# Mutating a minibinder against 7,8-dihydroneopterin aldolase

The target is bacterial 7,8-dihydroneopterin aldolase.

Target sequence: MLVKILIENLQLFGHHGVHEHERARGQFFAVDAELEFDLPSKDELSETVDYVCVIERIRAVNESSSFSLMETFAQAIAEEILRNFSRVQRVRVRVRKLHPPLPSDITVGAIAAEVIHDRSRLY

Starting binder sequence: NRERIEFVRRFLALMDSGALDEHRAIQVLEYYTQLLAAEGRLPDNPVEKAFSAFMERAGRMSEEERKRALRAVMRALLAELEREEAQ

In silico complex, binder last:
């Protein structure tokens, strides 16, 4: 039986974007992650995915690199999760740019990129 | 140009009335600083310096402090646009 842990609206300040000035200044992002794995056989922390550790890995990806594209940032997060949490079979990662620099007559809540990555495709 | 000045004046009036929220103000500033960048006017621009200082400190500010700071950055943008128009 497969279960999911959801991380919703993880707020990050990151230096990502296609333009040099936005990478230099940084901007607000939000990350949503959906982690799919087998139902634990025992009610123990060792049988599940520790979401605190997952959040720490997401923050590490955000802090260790400057990506041009949101989809590349999302893919890097997905790969980091799969590489560090062997129980995760599939991860869905969405990266949202919270304040996209769009013309002033355009209103959006955010612009996002989303990747879905199975463990079988990691290698 | 005069269209940008008119927009920023209307936007600032809406901010002063309490009609617009923080998300919208930040988006406007992101947009105009991108336009300034495309015109070769960053990073040494008063608007970018003020906006960057706001972004760095925003997490430690109250909602009212953030609104006041964003209005101040928006006024700096208006002043910059008015200065350039006079040239």
């Amino acid at each position: 039986m497969l279960v999911k842990i959801l991380i919703e609206n993880l707020q990050l300040f990151g230096h990502h974007g296609v333009h040099e000035h936005e990478r230099a200044r940084g901007q607000f992002f939000a990350v949503d992650a959906e982690l799919e794995f087998d139902l634990p056989s025992k009610d123990e922390l060792s049988e599940t995915v520790d979401y605190v550790c997952v959040i720490e890995r997401i923050r590490a990806v955000n802090e260790s690199s400057s990506f041009s594209l949101m989809e590349t940032f999302a893919q890097a997060i997905a790969e980091e999760i799969l590489r560090n949490f062997s129980r995760v079979q599939r991860v869905r990662v969405r990266v949202r740019k919270l304040h996209p620099p769009l013309p002033s007559d355009i209103t959006v809540g955010a612009i996002a990129a989303e990747v879905i990555h199975d463990r079988s495709r990691l290698y | 140009n005069r269209e940008r000045i008119e927009f920023v004046r209307r936007f600032l009036a809406l901010m002063d009335s309490g009609a617009l929220d923080e998300h919208r103000a930040i988006q406007v500033l992101e947009y105009y600083t991108q336009l300034l960048a495309a015109e070769g006017r960053l990073p040494d621009n008063p608007v970018e310096k003020a906006f960057s200082a706001f972004m760095e400190r925003a997490g430690r500010m109250s909602e009212e402090e953030r609104k006041r700071a964003l209005r101040a950055v928006m006024r700096a943008l208006l002043a910059e646009l008015e200065r350039e128009e006079a040239q």

All structures and binding effects here, however plausible, are computed predictions and were not measured.

Mutant 1. E48S/E56R changed two glutamates in the binder's third helix. Their contacts were unknown, since the starting design could not be placed reliably on the target. The pair was predicted to make a looser binder than the start. The mutant also lacked a dependable placement, so no contact explained the difference, and it was dropped.

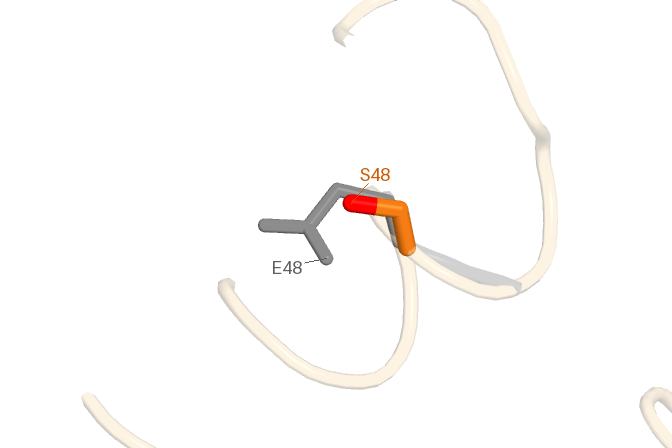
E48S with the old binder laid onto the new pose and no target residue near enough to draw; close-ups show old side chains in gray, new ones in orange and target residues in blue. Here and below, any dashes link polar atoms that lie close in one sampled model; only those that persist from model to model count as bonds in the text.

Mutant 2. E30N/T33M/P43E/E56R altered the second helix, a loop and the third helix of the starting design, again at positions without known contacts. Predicted binding was enhanced, and this became the best design so far. N30 hydrogen-bonded to the backbone of target H99 and rested on P101, while M33 lay against target R25. E43 and R56 made no lasting contact. An amide suits exposed backbone and methionine can cover arginine's hydrocarbon stem, so N30 and M33 were the likeliest contributors, though neither was tested alone.

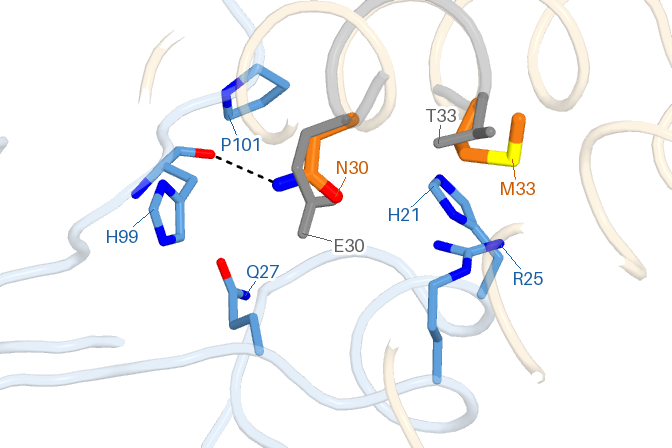
E30N and T33M with target H21, R25, Q27, H99 and P101.

Mutant 3. V28S/G59L replaced a second-helix valine that touched target S104 and a third-helix glycine with no regular partner. Applied to the best design so far, the pair favored binding in the model and was carried forward. L59 settled against target F13 and F28, while S28 only grazed S104. Binder Q27 gained contact with target L102, although binder R24 lost its hydrogen bond to T107 and A37 left H21. Covering aromatic rings with leucine, which also suits a helix better than glycine, probably outweighed these losses.

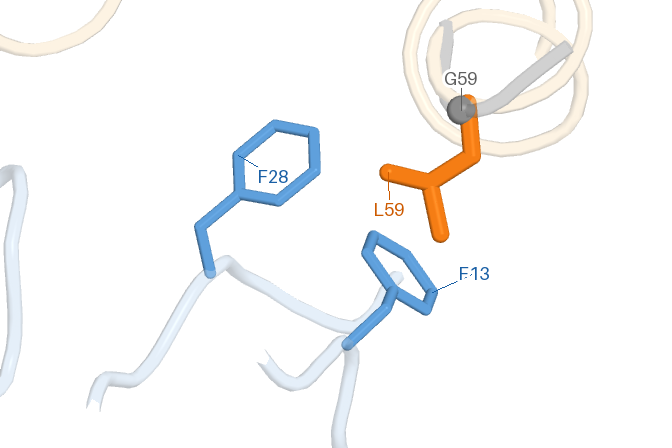
G59L with target F13 and F28.

Mutant 4. E48S/R66Q removed a glutamate that formed a salt bridge with target R25 and a fourth-helix arginine with no stable target contact. The result was predicted to be a much looser binder than the best design so far and was discarded. S48 scarcely reached R25 and Q66 found no partner, though binder A37 regained target H21. Serine is short and uncharged, so the lost salt bridge was the simplest explanation.

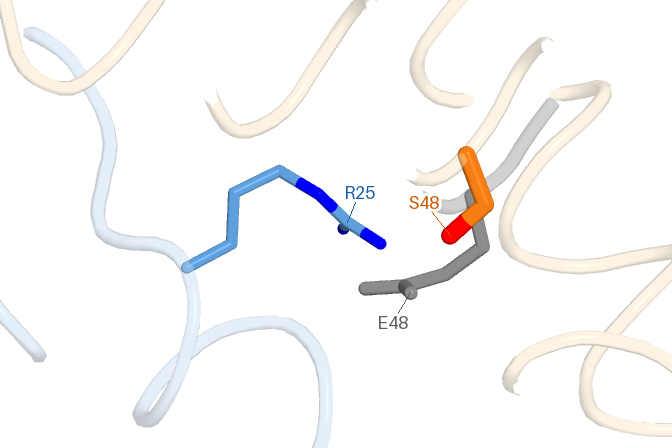
E48S with target R25.

Mutant 5. F7Q/A37S/E48F/L59V changed binder residues that, respectively, lay against target S104, brushed H21, paired with R25, and covered F13 and F28. Computed binding was greatly diminished, and the set was rejected. The model could no longer place the binder with confidence. Losing the charge at position 48 while reducing the hydrophobic side chains at 7 and 59 may have weakened several anchors at once.

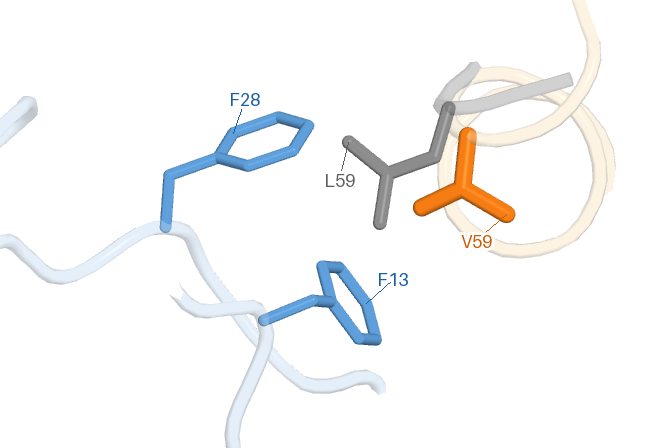
L59V with target F13 and F28, the mutant laid onto the earlier design's pose.

Mutant 6. S17A/A19E/Q34S/M55E changed two binder residues without persistent target contacts, along with Q34, which rested on target P101, and M55, which lay against F13, R25 and F28. The combination strongly favored predicted binding and became the best design so far. E55 kept both phenylalanine contacts and formed a salt bridge with R25. S34 only brushed H21, and A17 and E19 remained uninvolved. Binder I26 and F54 gained contact with target F28, and A37 with H21, while binder Q27, L42 and S52 lost interactions with L102, H21 and R25, respectively. Glutamate plausibly suited this spot because its stem could lie against the rings while its tip met arginine, but its share of the gain was not isolated.

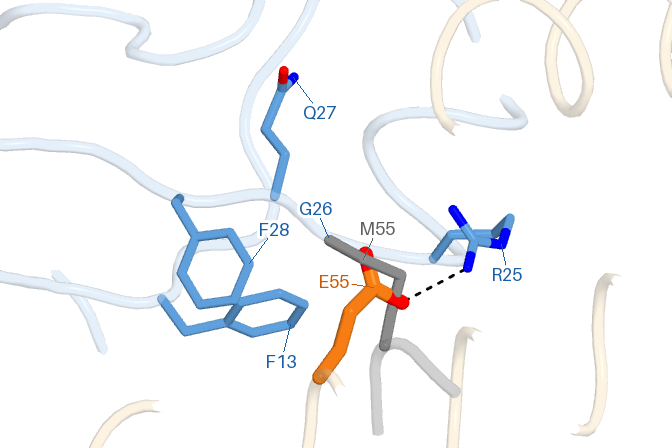
M55E with target F13, R25, G26, Q27 and F28.

Mutant 7. F7M/L42M/A58L/L59Y exchanged binder side chains touching target S104 (F7), R25 (L42), F28 (A58), and Q11, L12 and F28 (L59). This was expected to make a much looser binder than the best design so far, mutant 6, and was not kept. The new residues retained those partners, except that Y59 lost L12. Binder S52 gained a hydrogen bond to R25, but I26 and F54 both left target F28. Extra bulk at 58 and 59 may have disturbed the fit around that ring.

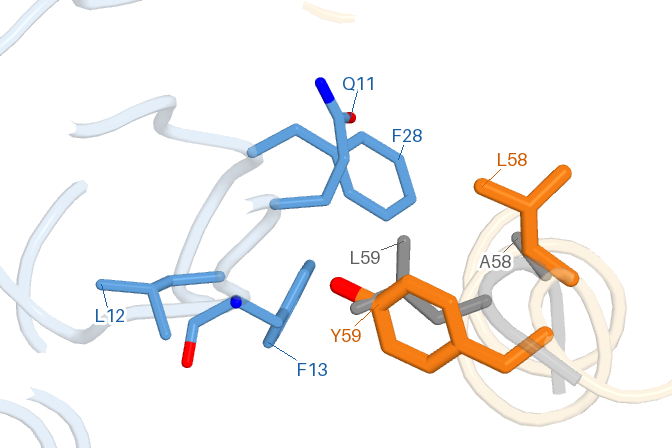
L59Y and A58L with target Q11, L12, F13 and F28.

Mutant 8. L14Q/H23N/E48D/E55M changed the binder's noncontacting L14, both glutamates paired with target R25, and H23, which hydrogen-bonded to target H99 and the backbone of L98 and V108. Modelled binding was sharply diminished, and the mutant was set aside. D48 preserved its salt bridge, whereas M55 kept only the contacts with target F13 and F28. N23 held H99 but lost the backbone bonds. Binder I26 and F54 also left F28, and L59 left Q11. The missing polar interactions at 23 and 55 were the likeliest causes.

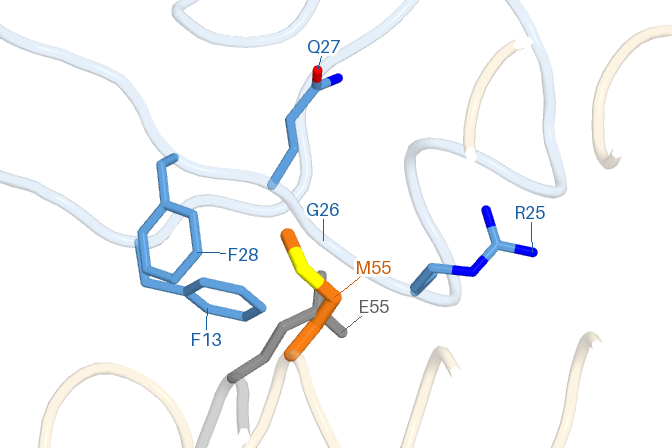
E55M with target F13, R25, G26, Q27 and F28.

Mutant 9. Y31V/E48Y/F51Q/E55L replaced the binder tyrosine lying across target P101, L102 and P103, together with three residues that contacted target R25. The set strongly disfavored binding in the prediction and was dropped. No reliable arrangement of the complex emerged. Both salt bridges were now impossible, and valine offers far less surface than tyrosine for covering prolines, so either change could have contributed.

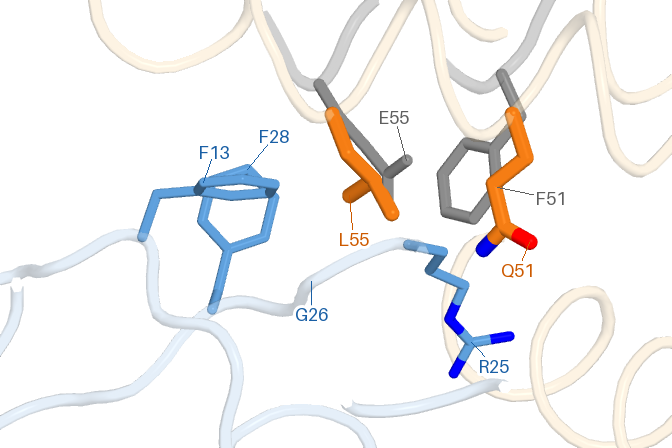
E55L and F51Q with target F13, R25, G26 and F28.

Mutant 10. H23Y/I26K/A37G/L42F changed the binder's hydrogen-bonding histidine and residues touching target F28 and H99 (I26), H21 (A37) and R25 (L42). The result was predicted to be a far looser binder than mutant 6, which was retained. Its position on the target was uncertain, leaving no contacts to interpret. Tyrosine probably could not copy histidine's bonding geometry, lysine brought charge beside an aromatic ring, and glycine may have destabilized the helix.

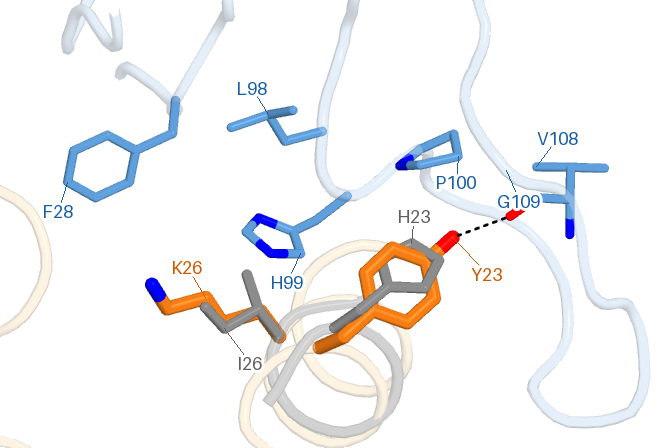
H23Y and I26K with target F28, L98, H99, P100, V108 and G109.

Mutant 11. Y31W/E48W put tryptophan in place of the binder tyrosine on target P101 to P103 and one of the glutamates paired with R25. Predicted binding was greatly diminished, and neither mutation was kept. W31 covered the same residues as tyrosine, while W48 touched R25 without a salt bridge. As in mutant 4, this suggested that position 48 needed a negative charge, which a large ring could not replace.

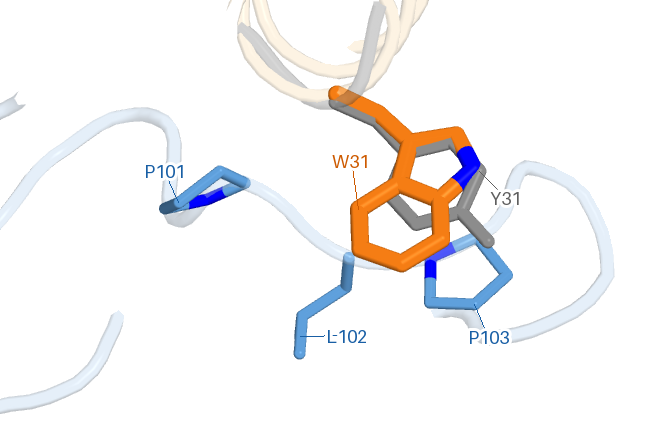
Y31W with target P101, L102 and P103.

Mutant 12. N30E/M33S/E55M/L59A reversed or replaced interface residues acquired earlier. N30 had held target H99 and P101, M33 and E55 had met R25, and E55 and L59 had shared F28. The set heavily disfavored computed binding and was rejected. E30 gained a salt bridge to R25 but lost the H99 backbone bond, and S33 hydrogen-bonded to R25. M55 kept its neighbors without the charge pairing, A59 lost lasting contact, and binder I26 and F54 left F28. New bonds to R25 apparently could not compensate for these losses.

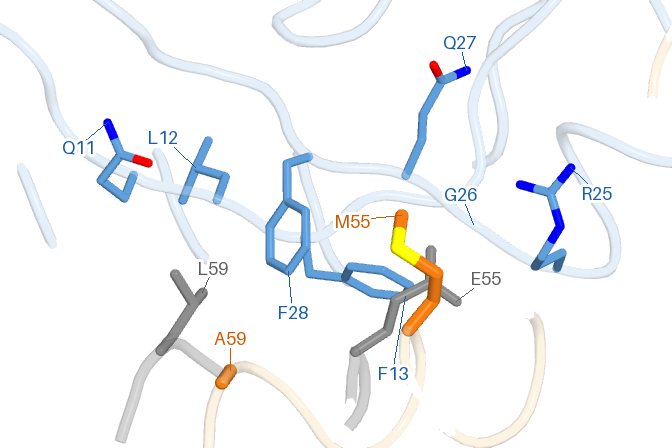
E55M and L59A with target Q11, L12, F13, R25, G26, Q27 and F28.

Mutant 13. Q27R/E48S changed a binder glutamine that hydrogen-bonded to the backbone of target L102 and I106, and again the glutamate paired with R25. The model predicted a much looser binder than the best design so far, so both were discarded. R27 kept those bonds, added others to the P100 and P103 backbone, and lay against H99 and P100. Binder H23 also bonded to target G109. S48, however, hardly reached R25. The lost salt bridge probably dominated, leaving the value of R27 alone unknown.

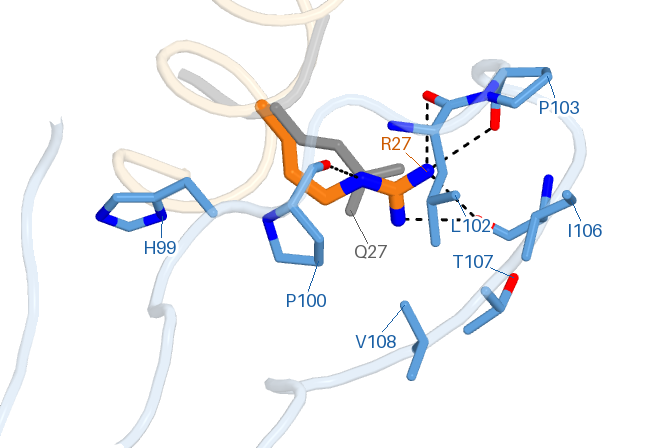
Q27R with target H99, P100, L102, P103, I106, T107 and V108.

Mutant 14. N30Y/Y31F/E48Q/E55W altered two binder residues against the target's H99 to P103 loop and both acidic partners of R25. Expected binding was severely diminished, and the mutant was abandoned. The model gave no trustworthy placement. Neither glutamine nor tryptophan can form a salt bridge, and the larger side chains at 30 and 55 may also have crowded the interface.

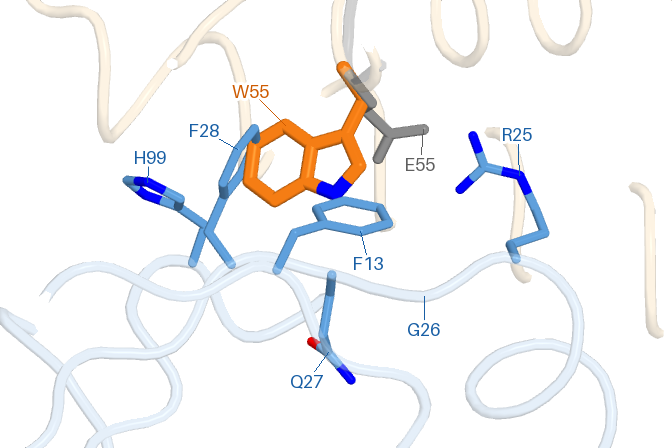
E55W with target F13, R25, G26, Q27, F28 and H99, the mutant laid onto the earlier design's pose.

Mutant 15. H23F/E55Q replaced the histidine bonded to target L98, H99 and V108, and the glutamate touching F13, F28 and R25, with side chains of similar shape. The pair strongly disfavored predicted binding and was not adopted. F23 still lay against H99 but could not hydrogen-bond. Q55 kept both rings and made a neutral hydrogen bond to R25, as did binder S52. Shape alone thus seemed insufficient, though the two mutations' effects could not be separated.

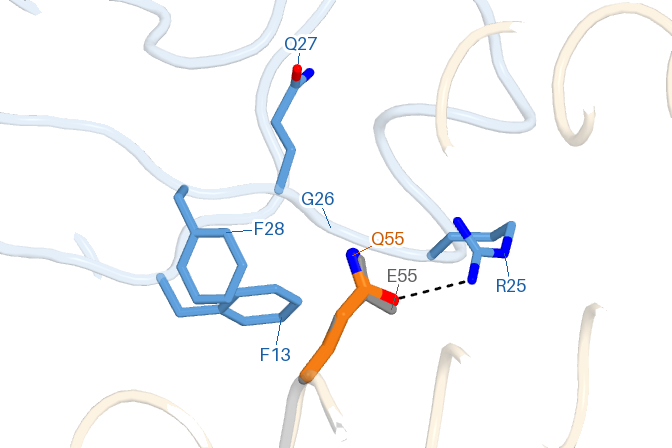
E55Q with target F13, R25, G26, Q27 and F28.

Mutant 16. Q27W/M33W/S34H/S52D changed the binder glutamine bonded to the backbone of target L102 and I106, the methionine on R25, and serines that grazed H21 and R25. This was predicted to make a far looser binder than mutant 6 and was dropped. The complex could not be modelled with confidence. The bulky rings may not have fitted, and another acid near R25 did not rescue the set.

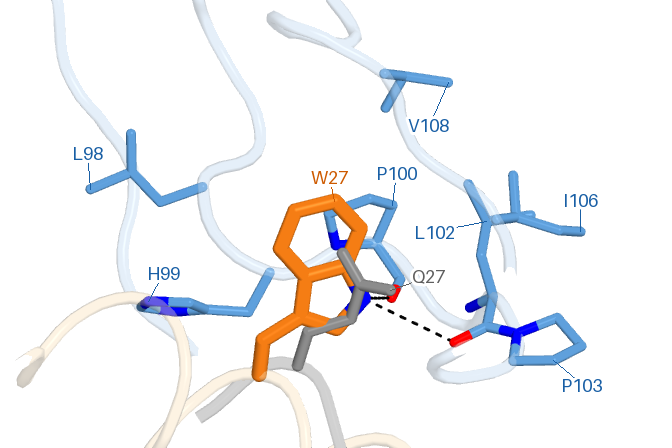
Q27W with target L98, H99, P100, L102, P103, I106 and V108.

Mutant 17. Y31N/A37F/F51Q/F54H changed binder residues resting on target P101 to P103, H21, R25 and F28, respectively. Computed binding was greatly diminished, and the set was discarded. The binder had no dependable position despite retaining both glutamates, which suggested that charge pairing needed the surrounding hydrophobic contacts. Crowding by F37 was another possibility.

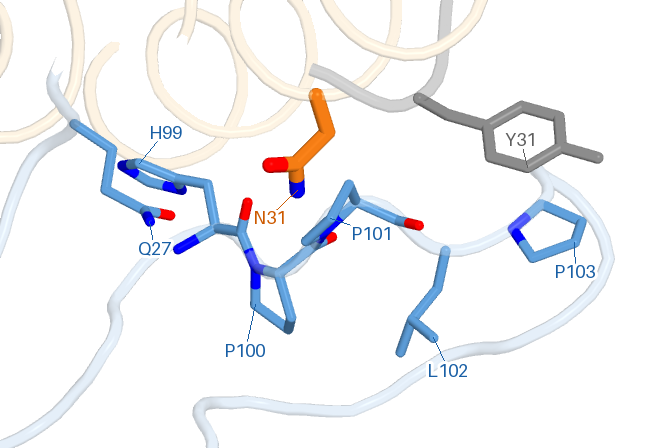
Y31N with target Q27, H99, P100, P101, L102 and P103, the mutant laid onto the earlier design's pose.

Mutant 6 was the best overall, with a confidently modelled interface and far better predicted binding than the start. It carried S17A/A19E/V28S/E30N/T33M/Q34S/P43E/M55E/E56R/G59L.

Final binder sequence: NRERIEFVRRFLALMDAGELDEHRAIQSLNYYMSLLAAEGRLEDNPVEKAFSAFERRALRMSEEERKRALRAVMRALLAELEREEAQ

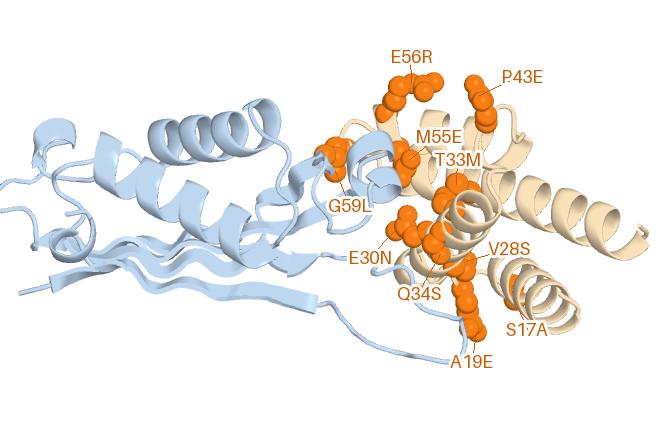
The final complex, with the target pale blue, the binder pale orange and side chains that differ from the start as orange spheres.

The predictions favored a binder that met three neighboring parts of this target. At target R25, they favored glutamates at binder positions 48 and 55, with M33, L42 and F51 packed alongside. Around target F28, they favored hydrophobic cover from binder I26, F54, a small A58 and a medium-sized L59. Along the target loop from L98 to V108, they favored side chains able to hydrogen-bond to backbone, namely binder H23, R24, Q27 and N30, with aromatic Y31 over the prolines and F7 against S104.

The predictions disfavored designs that neutralized either glutamate, removed H23's backbone bonds, shrank or enlarged L59, made the aromatic contacts polar, or put bulky rings at small or polar interface positions. Because mutations always came in groups, these preferences remain inferences, best supported for the acidic partners of target R25.